The target is Baseplate assembly protein J from Enterobacterales.

Target sequence: MADRLTVQSARIVTWRLNAKLYFYPGPESEPILAAAESSFRKWLAEQGLIGQDVALSAIAAALHVHGVQRVEIIEPTQNMAISDIQAARCESFTISEGGRNE

Starting minibinder sequence: SIIQGMEDDDGTLMRAVIRKEGNLIVFNWTITNPKKGFKLLLEFVYDLKDPGAGIQLVKQRAYNISKKDLKKLKKKASKINKKNLKDVIKILQ

In silico complex, binder last:
Amino acid sequence: MADRLTVQSARIVTWRLNAKLYFYPGPESEPILAAAESSFRKWLAEQGLIGQDVALSAIAAALHVHGVQRVEIIEPTQNMAISDIQAARCESFTISEGGRNE
Amino acid sequence: SIIQGMEDDDGTLMRAVIRKEGNLIVFNWTITNPKKGFKLLLEFVYDLKDPGAGIQLVKQRAYNISKKDLKKLKKKASKINKKNLKDVIKILQ
């Protein structure tokens, strides 16, 4: 039960992640992909406060776990500025292994 | 492999692992709701050598889920598979 304060509703701004991960040469990449997913989900749990921007560098850092050579973020294409009446919510994500000639 | 994840407004968590097994594209969904306490596992396959057959649900395991929620979530997973099929094939082939 809320006590006595002015409650502001925040507008939800949704976003999606589409990212490719490129791995160093080595054994199976599937555990690394799952680890990157786990790290990204942990970052999401701490993300989405009112007024909290969605920065490409933060997303890349969350995905750049051990074994990842580089992260290519296909979507979003720019940082998302989030106003003090907004909050960001990641509605879905796709994380895939980078292709050989990509 | 591809990992897709999403969360509905009611706290339902949907996770798909998608991989190629020979000529098959396999979609393995894990769908849970911690508040309602249900779990739904779905496996769909798409045969690259028989595209006319479409994406087929081949396995289902459901735990503590209402018939209404089961029907809704199967339909949603199926729609997401269809929406993403072209991109999935491009990535995995």

Each effect described here rests on a model's assessment of a predicted interface, so structures and outcomes alike are computed, not measured.

Hypothetically, would the swaps I2->V + I3->L + Q4->I + G5->S make this binder worse at binding the target or better?

Prediction: Far worse. In the starting design, these residues of the binder's first strand run along a target strand. Binder I3 and G5 form backbone hydrogen bonds with target I95 and F93, while binder I2 rests on target S96 and binder Q4 hydrogen-bonds to target T94. After the swaps, the binder cannot be placed reliably, suggesting that this pairing is sensitive to side-chain shape.

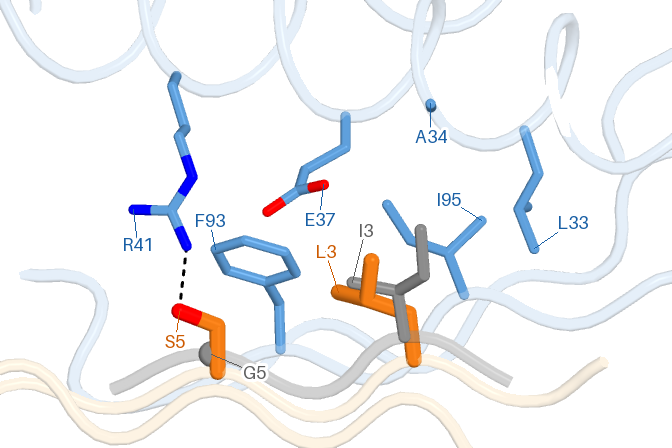
Binder swaps I3->L + G5->S near target L33, E37, F93 and I95, with old side chains gray, new ones orange and target residues blue. Here and below, any dashes link polar atoms that lie close in one sampled model; a bond that most other predictions lack is treated as absent in the text.

Is L13->E + A16->P + P34->E + N84->I deleterious to binding of the target?

Prediction: Yes, severely. None of the original residues holds a steady target contact, yet the modelled complex becomes uncertain. The cause may lie in the binder's fold: position 16 is in its second strand, where proline would remove a backbone hydrogen-bond donor.

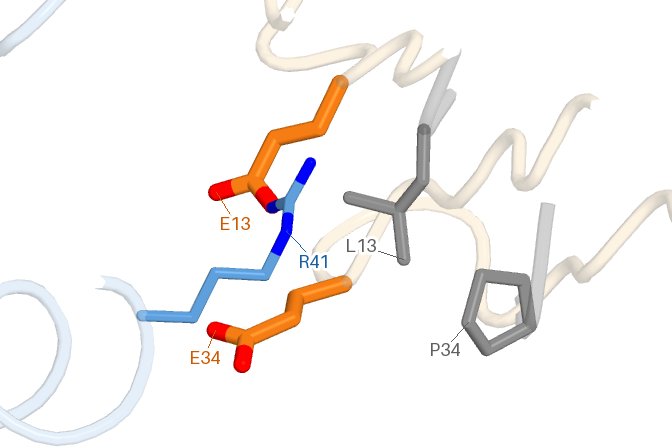
Binder swaps L13->E + P34->E, shown with target R41.

Is it true that I2->Y + I3->N + G5->W would leave binding to the target unaffected?

Prediction: No, binding would drop sharply. Binder I3 lies against L33 and E37 on a target helix, and polar asparagine is probably a poor substitute there. Tryptophan may also crowd the strand pairing at position 5. No dependable binding arrangement emerges.

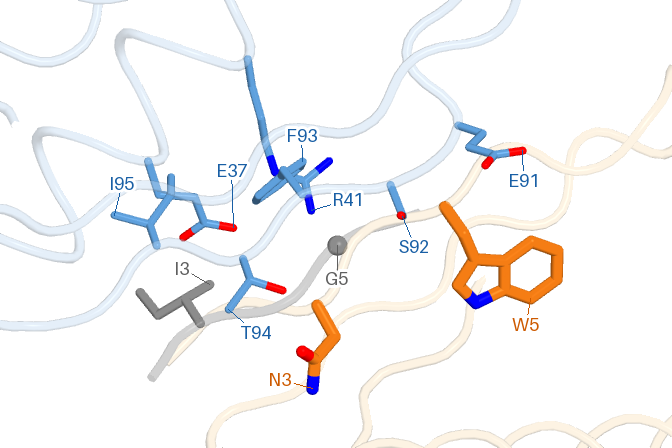
Binder swaps G5->W + I3->N, overlaid on the earlier pose beside target E37, F93 and I95.

Hypothetically, would M6->F + D9->P + L73->Y + K83->E weaken binding or strengthen it?

Prediction: Neither to any real extent. Binder F6 rests on target S92 as methionine does. The loop swap D9->P gives up a salt bridge to target R89, while the helix swap K83->E removes a positive charge near target R16. Binder R15 also no longer sits close to target R41, and binder position 73 stays off the interface. These effects may cancel, or each may be small. The starting design remains the current lead.

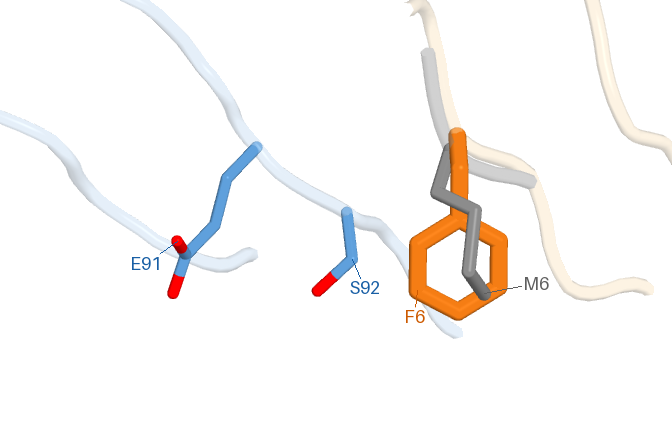
Binder swap M6->F beside target E91 and S92.

Is I2->W + Q4->S + E7->K deleterious to binding?

Prediction: Yes, strongly, and the binder has no clear placement. In the current lead, E7 only grazes target E91, whereas binder I2 and Q4 sit against target S96 and T94. Tryptophan may be too bulky for the former contact and serine too short for the latter.

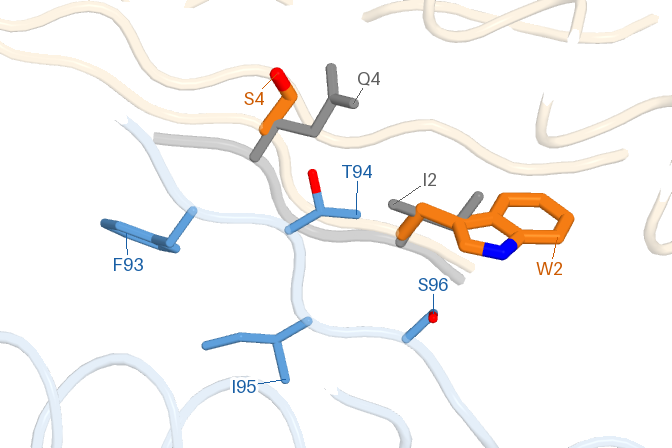
Binder swaps I2->W + Q4->S, overlaid on the earlier pose near target T94 and S96.

Is it true that Q4->T + M6->T would leave binding unaffected?

Prediction: No, binding would drop. Threonine generally suits strands, and binder T4 and T6 keep the contacts with target T94 and S92. Binder T4 even adds a hydrogen bond to the backbone of target F93, and further contacts appear with target E30, A34 and R41. The contacts do not explain this loss.

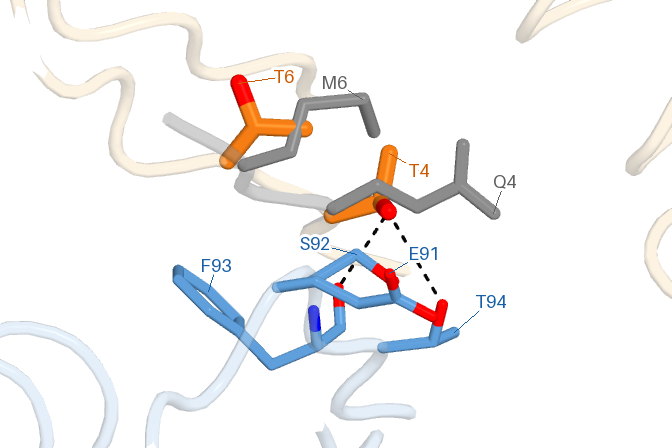
Binder swaps Q4->T + M6->T alongside target S92, F93 and T94.

Hypothetically, would I2->T + M6->L + R15->E make this binder worse or better?

Prediction: Much worse, with no trustworthy model of the complex. R15, on the binder's second strand, forms a salt bridge with target E37. Glutamate would set two negative charges together, a plausible cause, though the swaps facing target S96 and S92 may contribute.

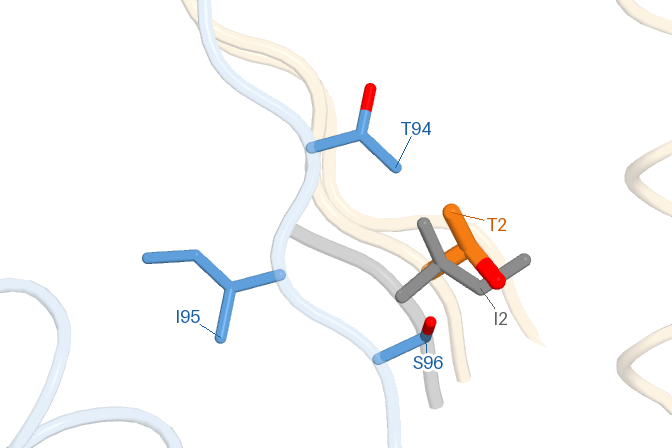
Binder swap I2->T, overlaid on the earlier pose near target T94, I95 and S96.

Is E7->N + D9->F + R15->F deleterious to binding of the target?

Prediction: Yes, highly deleterious. Phenylalanine cannot reproduce the salt bridges from binder D9 to target R89 or from binder R15 to target E37, and the binder's position becomes uncertain. Since an earlier design tolerates losing D9 and binder E7 makes little contact, R15 seems the more important loss.

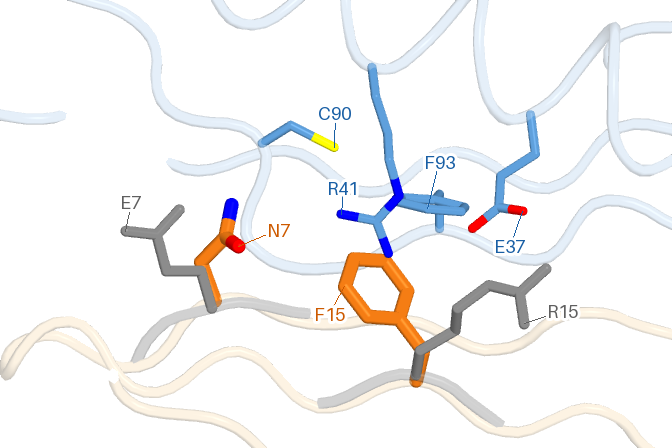
Binder swaps R15->F + E7->N, overlaid on the earlier pose with target E37, R41 and F93.

Is it true that E7->F + L70->K would leave binding to the target unaffected?

Prediction: No, binding would rise greatly. Where glutamate only brushes target E91, binder F7 nestles against target L44, E91 and F93 and forms a backbone hydrogen bond with E91. The ring appears to cover a hydrophobic patch between the target's helix and strand while the strand pairing lengthens. Binder I3 also gains contact with target A34. Position 70, in the binder's helix, makes no lasting target contact either way, so F7 is the likelier contributor. Both swaps are carried into the current lead.

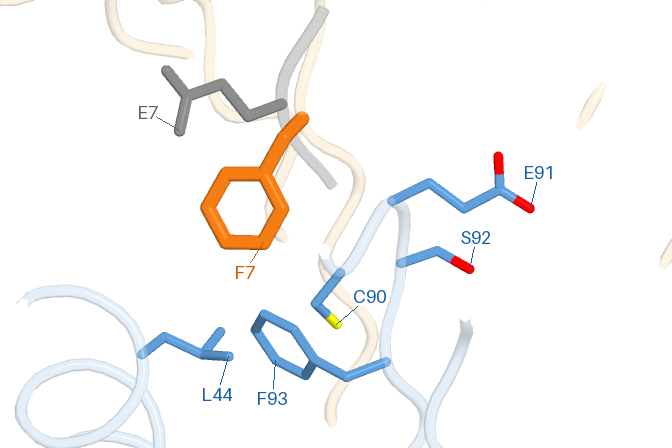
Binder swap E7->F beside target L44, E91 and F93.

Hypothetically, would G5->N + P34->K + I91->L weaken binding or strengthen it?

Prediction: Weaken it greatly, leaving no reliable bound arrangement. Binder P34 is in a loop off the interface, and binder I91 only skims target S96. Binder G5, however, pairs with the backbone of target F93, and there may be no room there for asparagine's side chain.

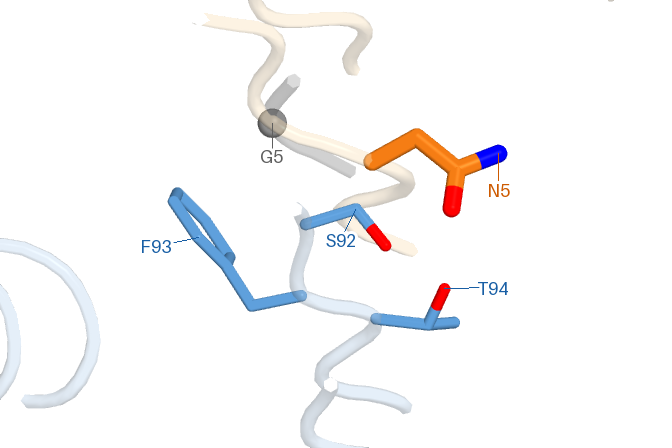
Binder swap G5->N, overlaid on the earlier pose beside target S92, F93 and T94.

Is S1->R + I3->Y + R15->E + I91->F deleterious to binding?

Prediction: Yes, severely. In the current lead, S1 bonds to the backbone of target E97, and binder I3 fits against target L33, A34 and E37. Tyrosine may overfill that space, while glutamate at binder position 15 would face the negative target E37. The new complex is too uncertain to show which matters.

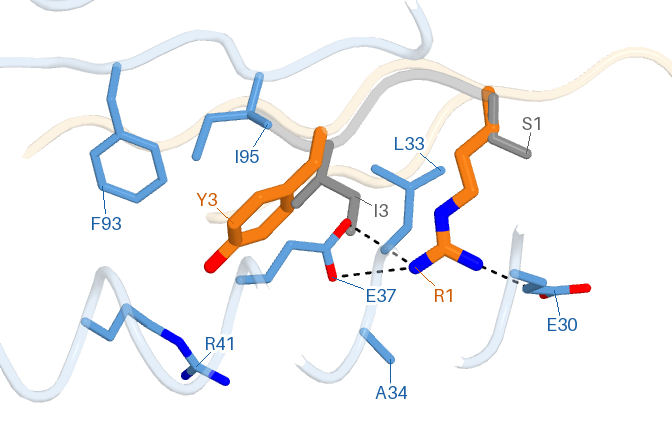
Binder swaps I3->Y + S1->R near target E30, L33, A34 and E37.

Is it true that G5->F + M6->S would leave binding unaffected?

Prediction: No, binding would fall steeply, and the binder finds no convincing placement. Serine offers less surface to target S92 than methionine does. More suggestively, this design again puts a side chain at binder position 5, where a ring could push the strand away from target F93.

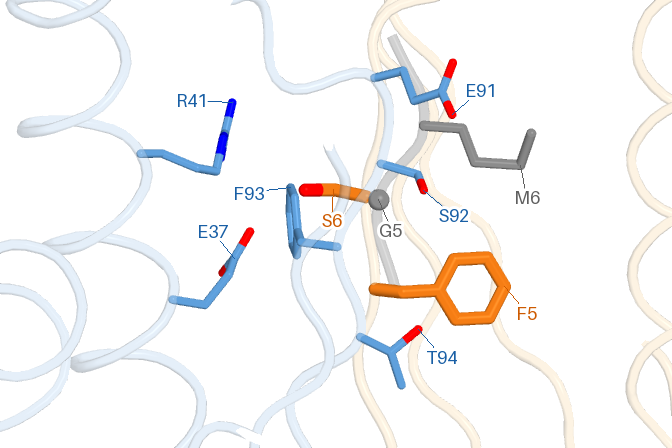
Binder swaps G5->F + M6->S, overlaid on the earlier pose near target E37, S92 and F93.

Hypothetically, would M6->F + D9->P + L13->E + A53->K make this binder worse or better?

Prediction: Better. On the binder's second strand, L13 hardly reaches target R41, but negatively charged E13 forms a salt bridge with it. Binder F6 keeps the contact with target S92, binder P9 gives up the bridge to target R89, and binder loop position 53 stays off the interface. Because M6->F + D9->P also appears in a neutral design, the new salt bridge is a reasonable, though unisolated, explanation. All four swaps join the current lead.

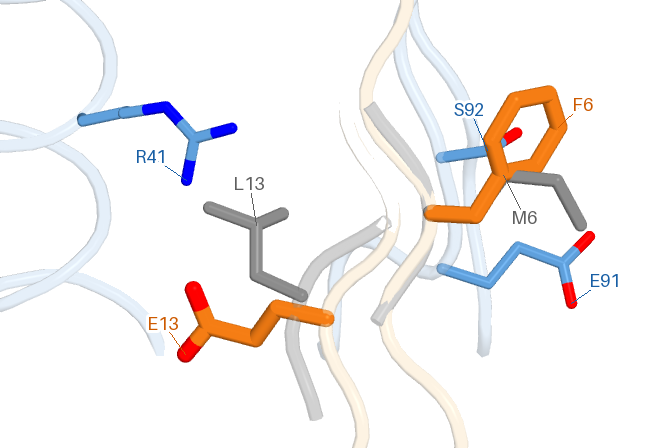
Binder swaps M6->F + L13->E with target R41, E91 and S92.

Is I2->R + F6->I + F7->G + E13->R deleterious to binding of the target?

Prediction: Yes, very much so, and no dependable complex emerges. Glycine removes the binder ring that covers target L44 and F93, and arginine at binder position 13 would confront target R41 with a like charge. Both plausibly hurt, as may the swaps facing target S96 and S92.

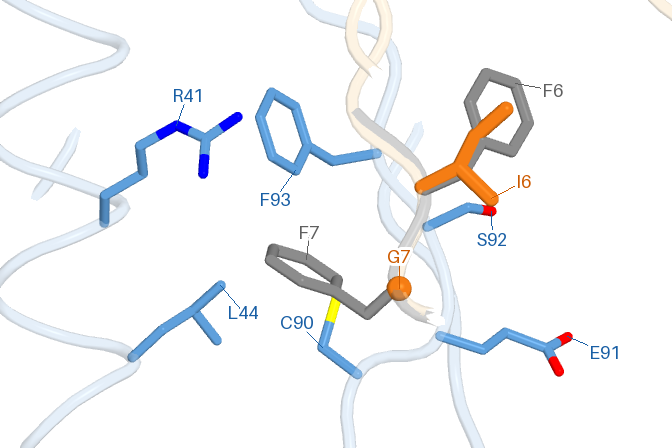
Binder swaps F7->G + F6->I, overlaid on the earlier pose near target L44, S92 and F93.

Is it true that F6->M + F7->E would leave binding to the target unaffected?

Prediction: No, binding would drop sharply. Both positions return to their starting residues. Binder M6 still rests on target S92, but binder E7 loses the contacts with target L44 and F93 and the backbone bond to E91. The bridge from binder E13 to target R41 also disappears, suggesting that F7 helps hold neighbouring contacts in place.

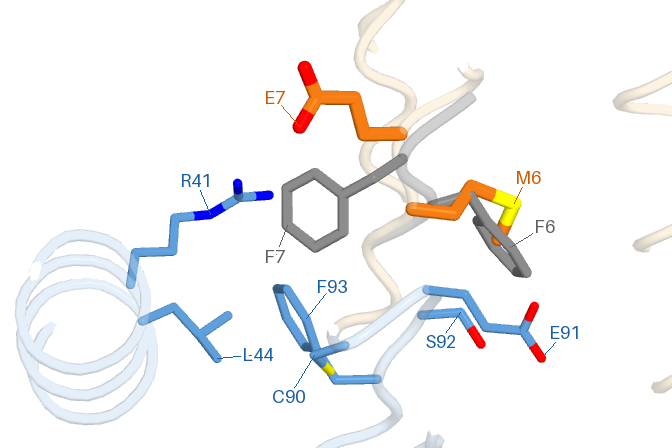
Binder swaps F7->E + F6->M beside target L44, E91, S92 and F93.

Hypothetically, would Q4->M + F6->M + F7->E + N84->T weaken binding or strengthen it?

Prediction: Weaken it greatly. The hydrophobic contacts of binder F7 vanish again, along with the salt bridge to target R41. Binder M4 still touches target T94 but lacks glutamine's hydrogen bond, and binder position 84 remains off the interface. The preceding design shows that the swaps at 6 and 7 suffice for a large predicted loss.

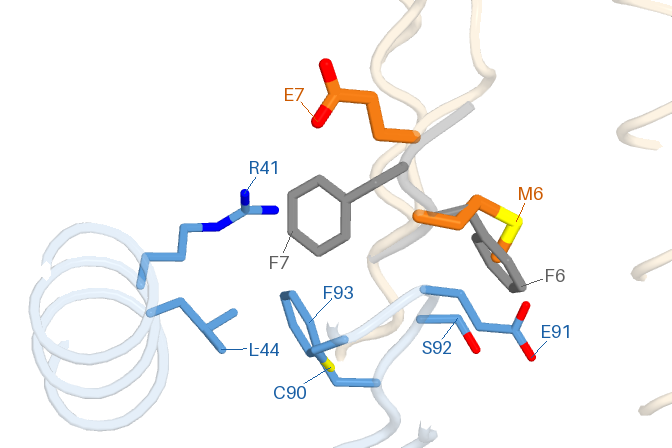
Binder swaps F7->E + F6->M with target R41, L44, S92 and F93.

Is D8->E + N81->D + V88->A deleterious to binding?

Prediction: No; it is advantageous. Position 8 is in the binder's first strand, and 81 and 88 are in its helix. None holds a steady target contact before or after, so the contacts offer no explanation. Glutamate generally suits strands better than aspartate, and alanine suits helices better than valine, so the fold may benefit. All three swaps enter the current lead.

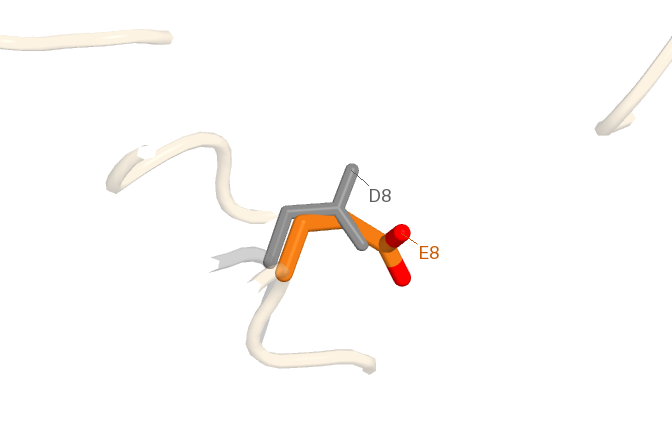
Binder swap D8->E, with no target residue close enough to be drawn.

Is it true that I3->E + F7->S would leave binding unaffected?

Prediction: No, binding would fall steeply, and the binder's placement becomes unreliable. Glutamate brings a negative charge next to target L33 and the acidic E37, while serine is probably too small and polar to cover target L44 and F93. The strand thus appears to lose a hydrophobic anchor near each end.

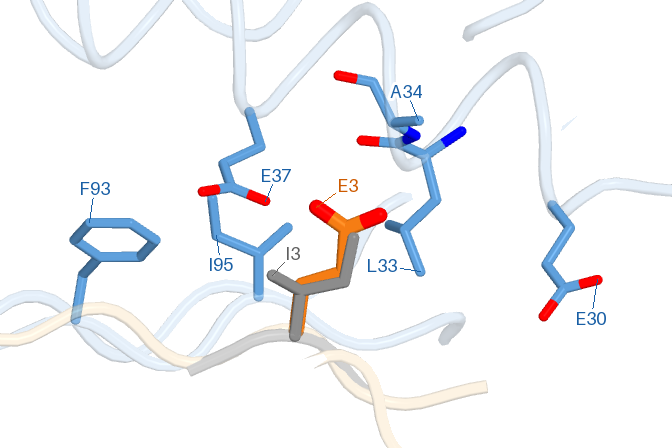
Binder swap I3->E near target L33, A34, E37 and I95.

Hypothetically, would I2->N + G5->L + F6->S make this binder worse or better?

Prediction: Far worse, with no clear bound arrangement. Small polar residues replace the binder side chains lying over target S96 and S92, and leucine adds bulk where glycine pairs with target F93. Crowding would fit every swap tried at position 5, although none is tested alone.

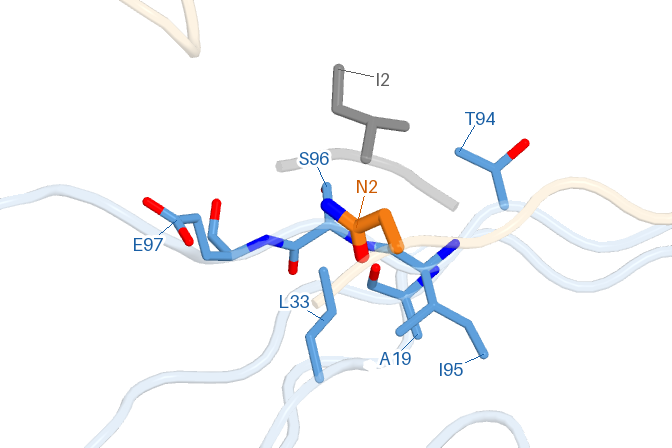
Binder swap I2->N, overlaid on the earlier pose near target T94, I95 and S96.

The best design overall carries M6->F + E7->F + D8->E + D9->P + L13->E + A53->K + L70->K + N81->D + V88->A. It is predicted to bind far better than the starting design, and its interface is modelled with confidence.

Final sequence: SIIQGFFEPDGTEMRAVIRKEGNLIVFNWTITNPKKGFKLLLEFVYDLKDPGKGIQLVKQRAYNISKKDKKKLKKKASKIDKKNLKDAIKILQ

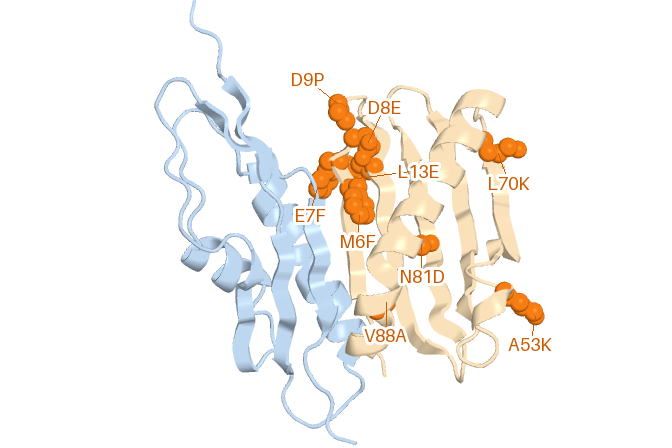
The whole final complex, with the target pale blue, the binder pale orange and side chains that differ from the start as orange spheres.

What does this target want from a binder?

The predictions favor a strand that pairs with the target's own, with binder positions 1, 3, 5 and 7 bonding to the backbone of target E97, I95, F93 and E91. Along it, they favor isoleucine at 3 against target L33 and E37, glycine at 5, and phenylalanine at 7 over target L44 and F93. Between these, binder I2 covers target S96, binder Q4 hydrogen-bonds to target T94, and either methionine or phenylalanine at 6 suits target S92. On the second strand, they favor complementary charges: binder E13 for target R41 and binder R15 for target E37. The salt bridge to target R89 appears dispensable.

The predictions disfavor any side chain at binder position 5, polar or oversized residues at 3, small or charged residues at 7, replacing I2 or Q4, reversing the charges at 13 or 15, and proline within the second strand. Because every design combines swaps, these preferences are inferred from patterns across designs, with position 7 the best supported.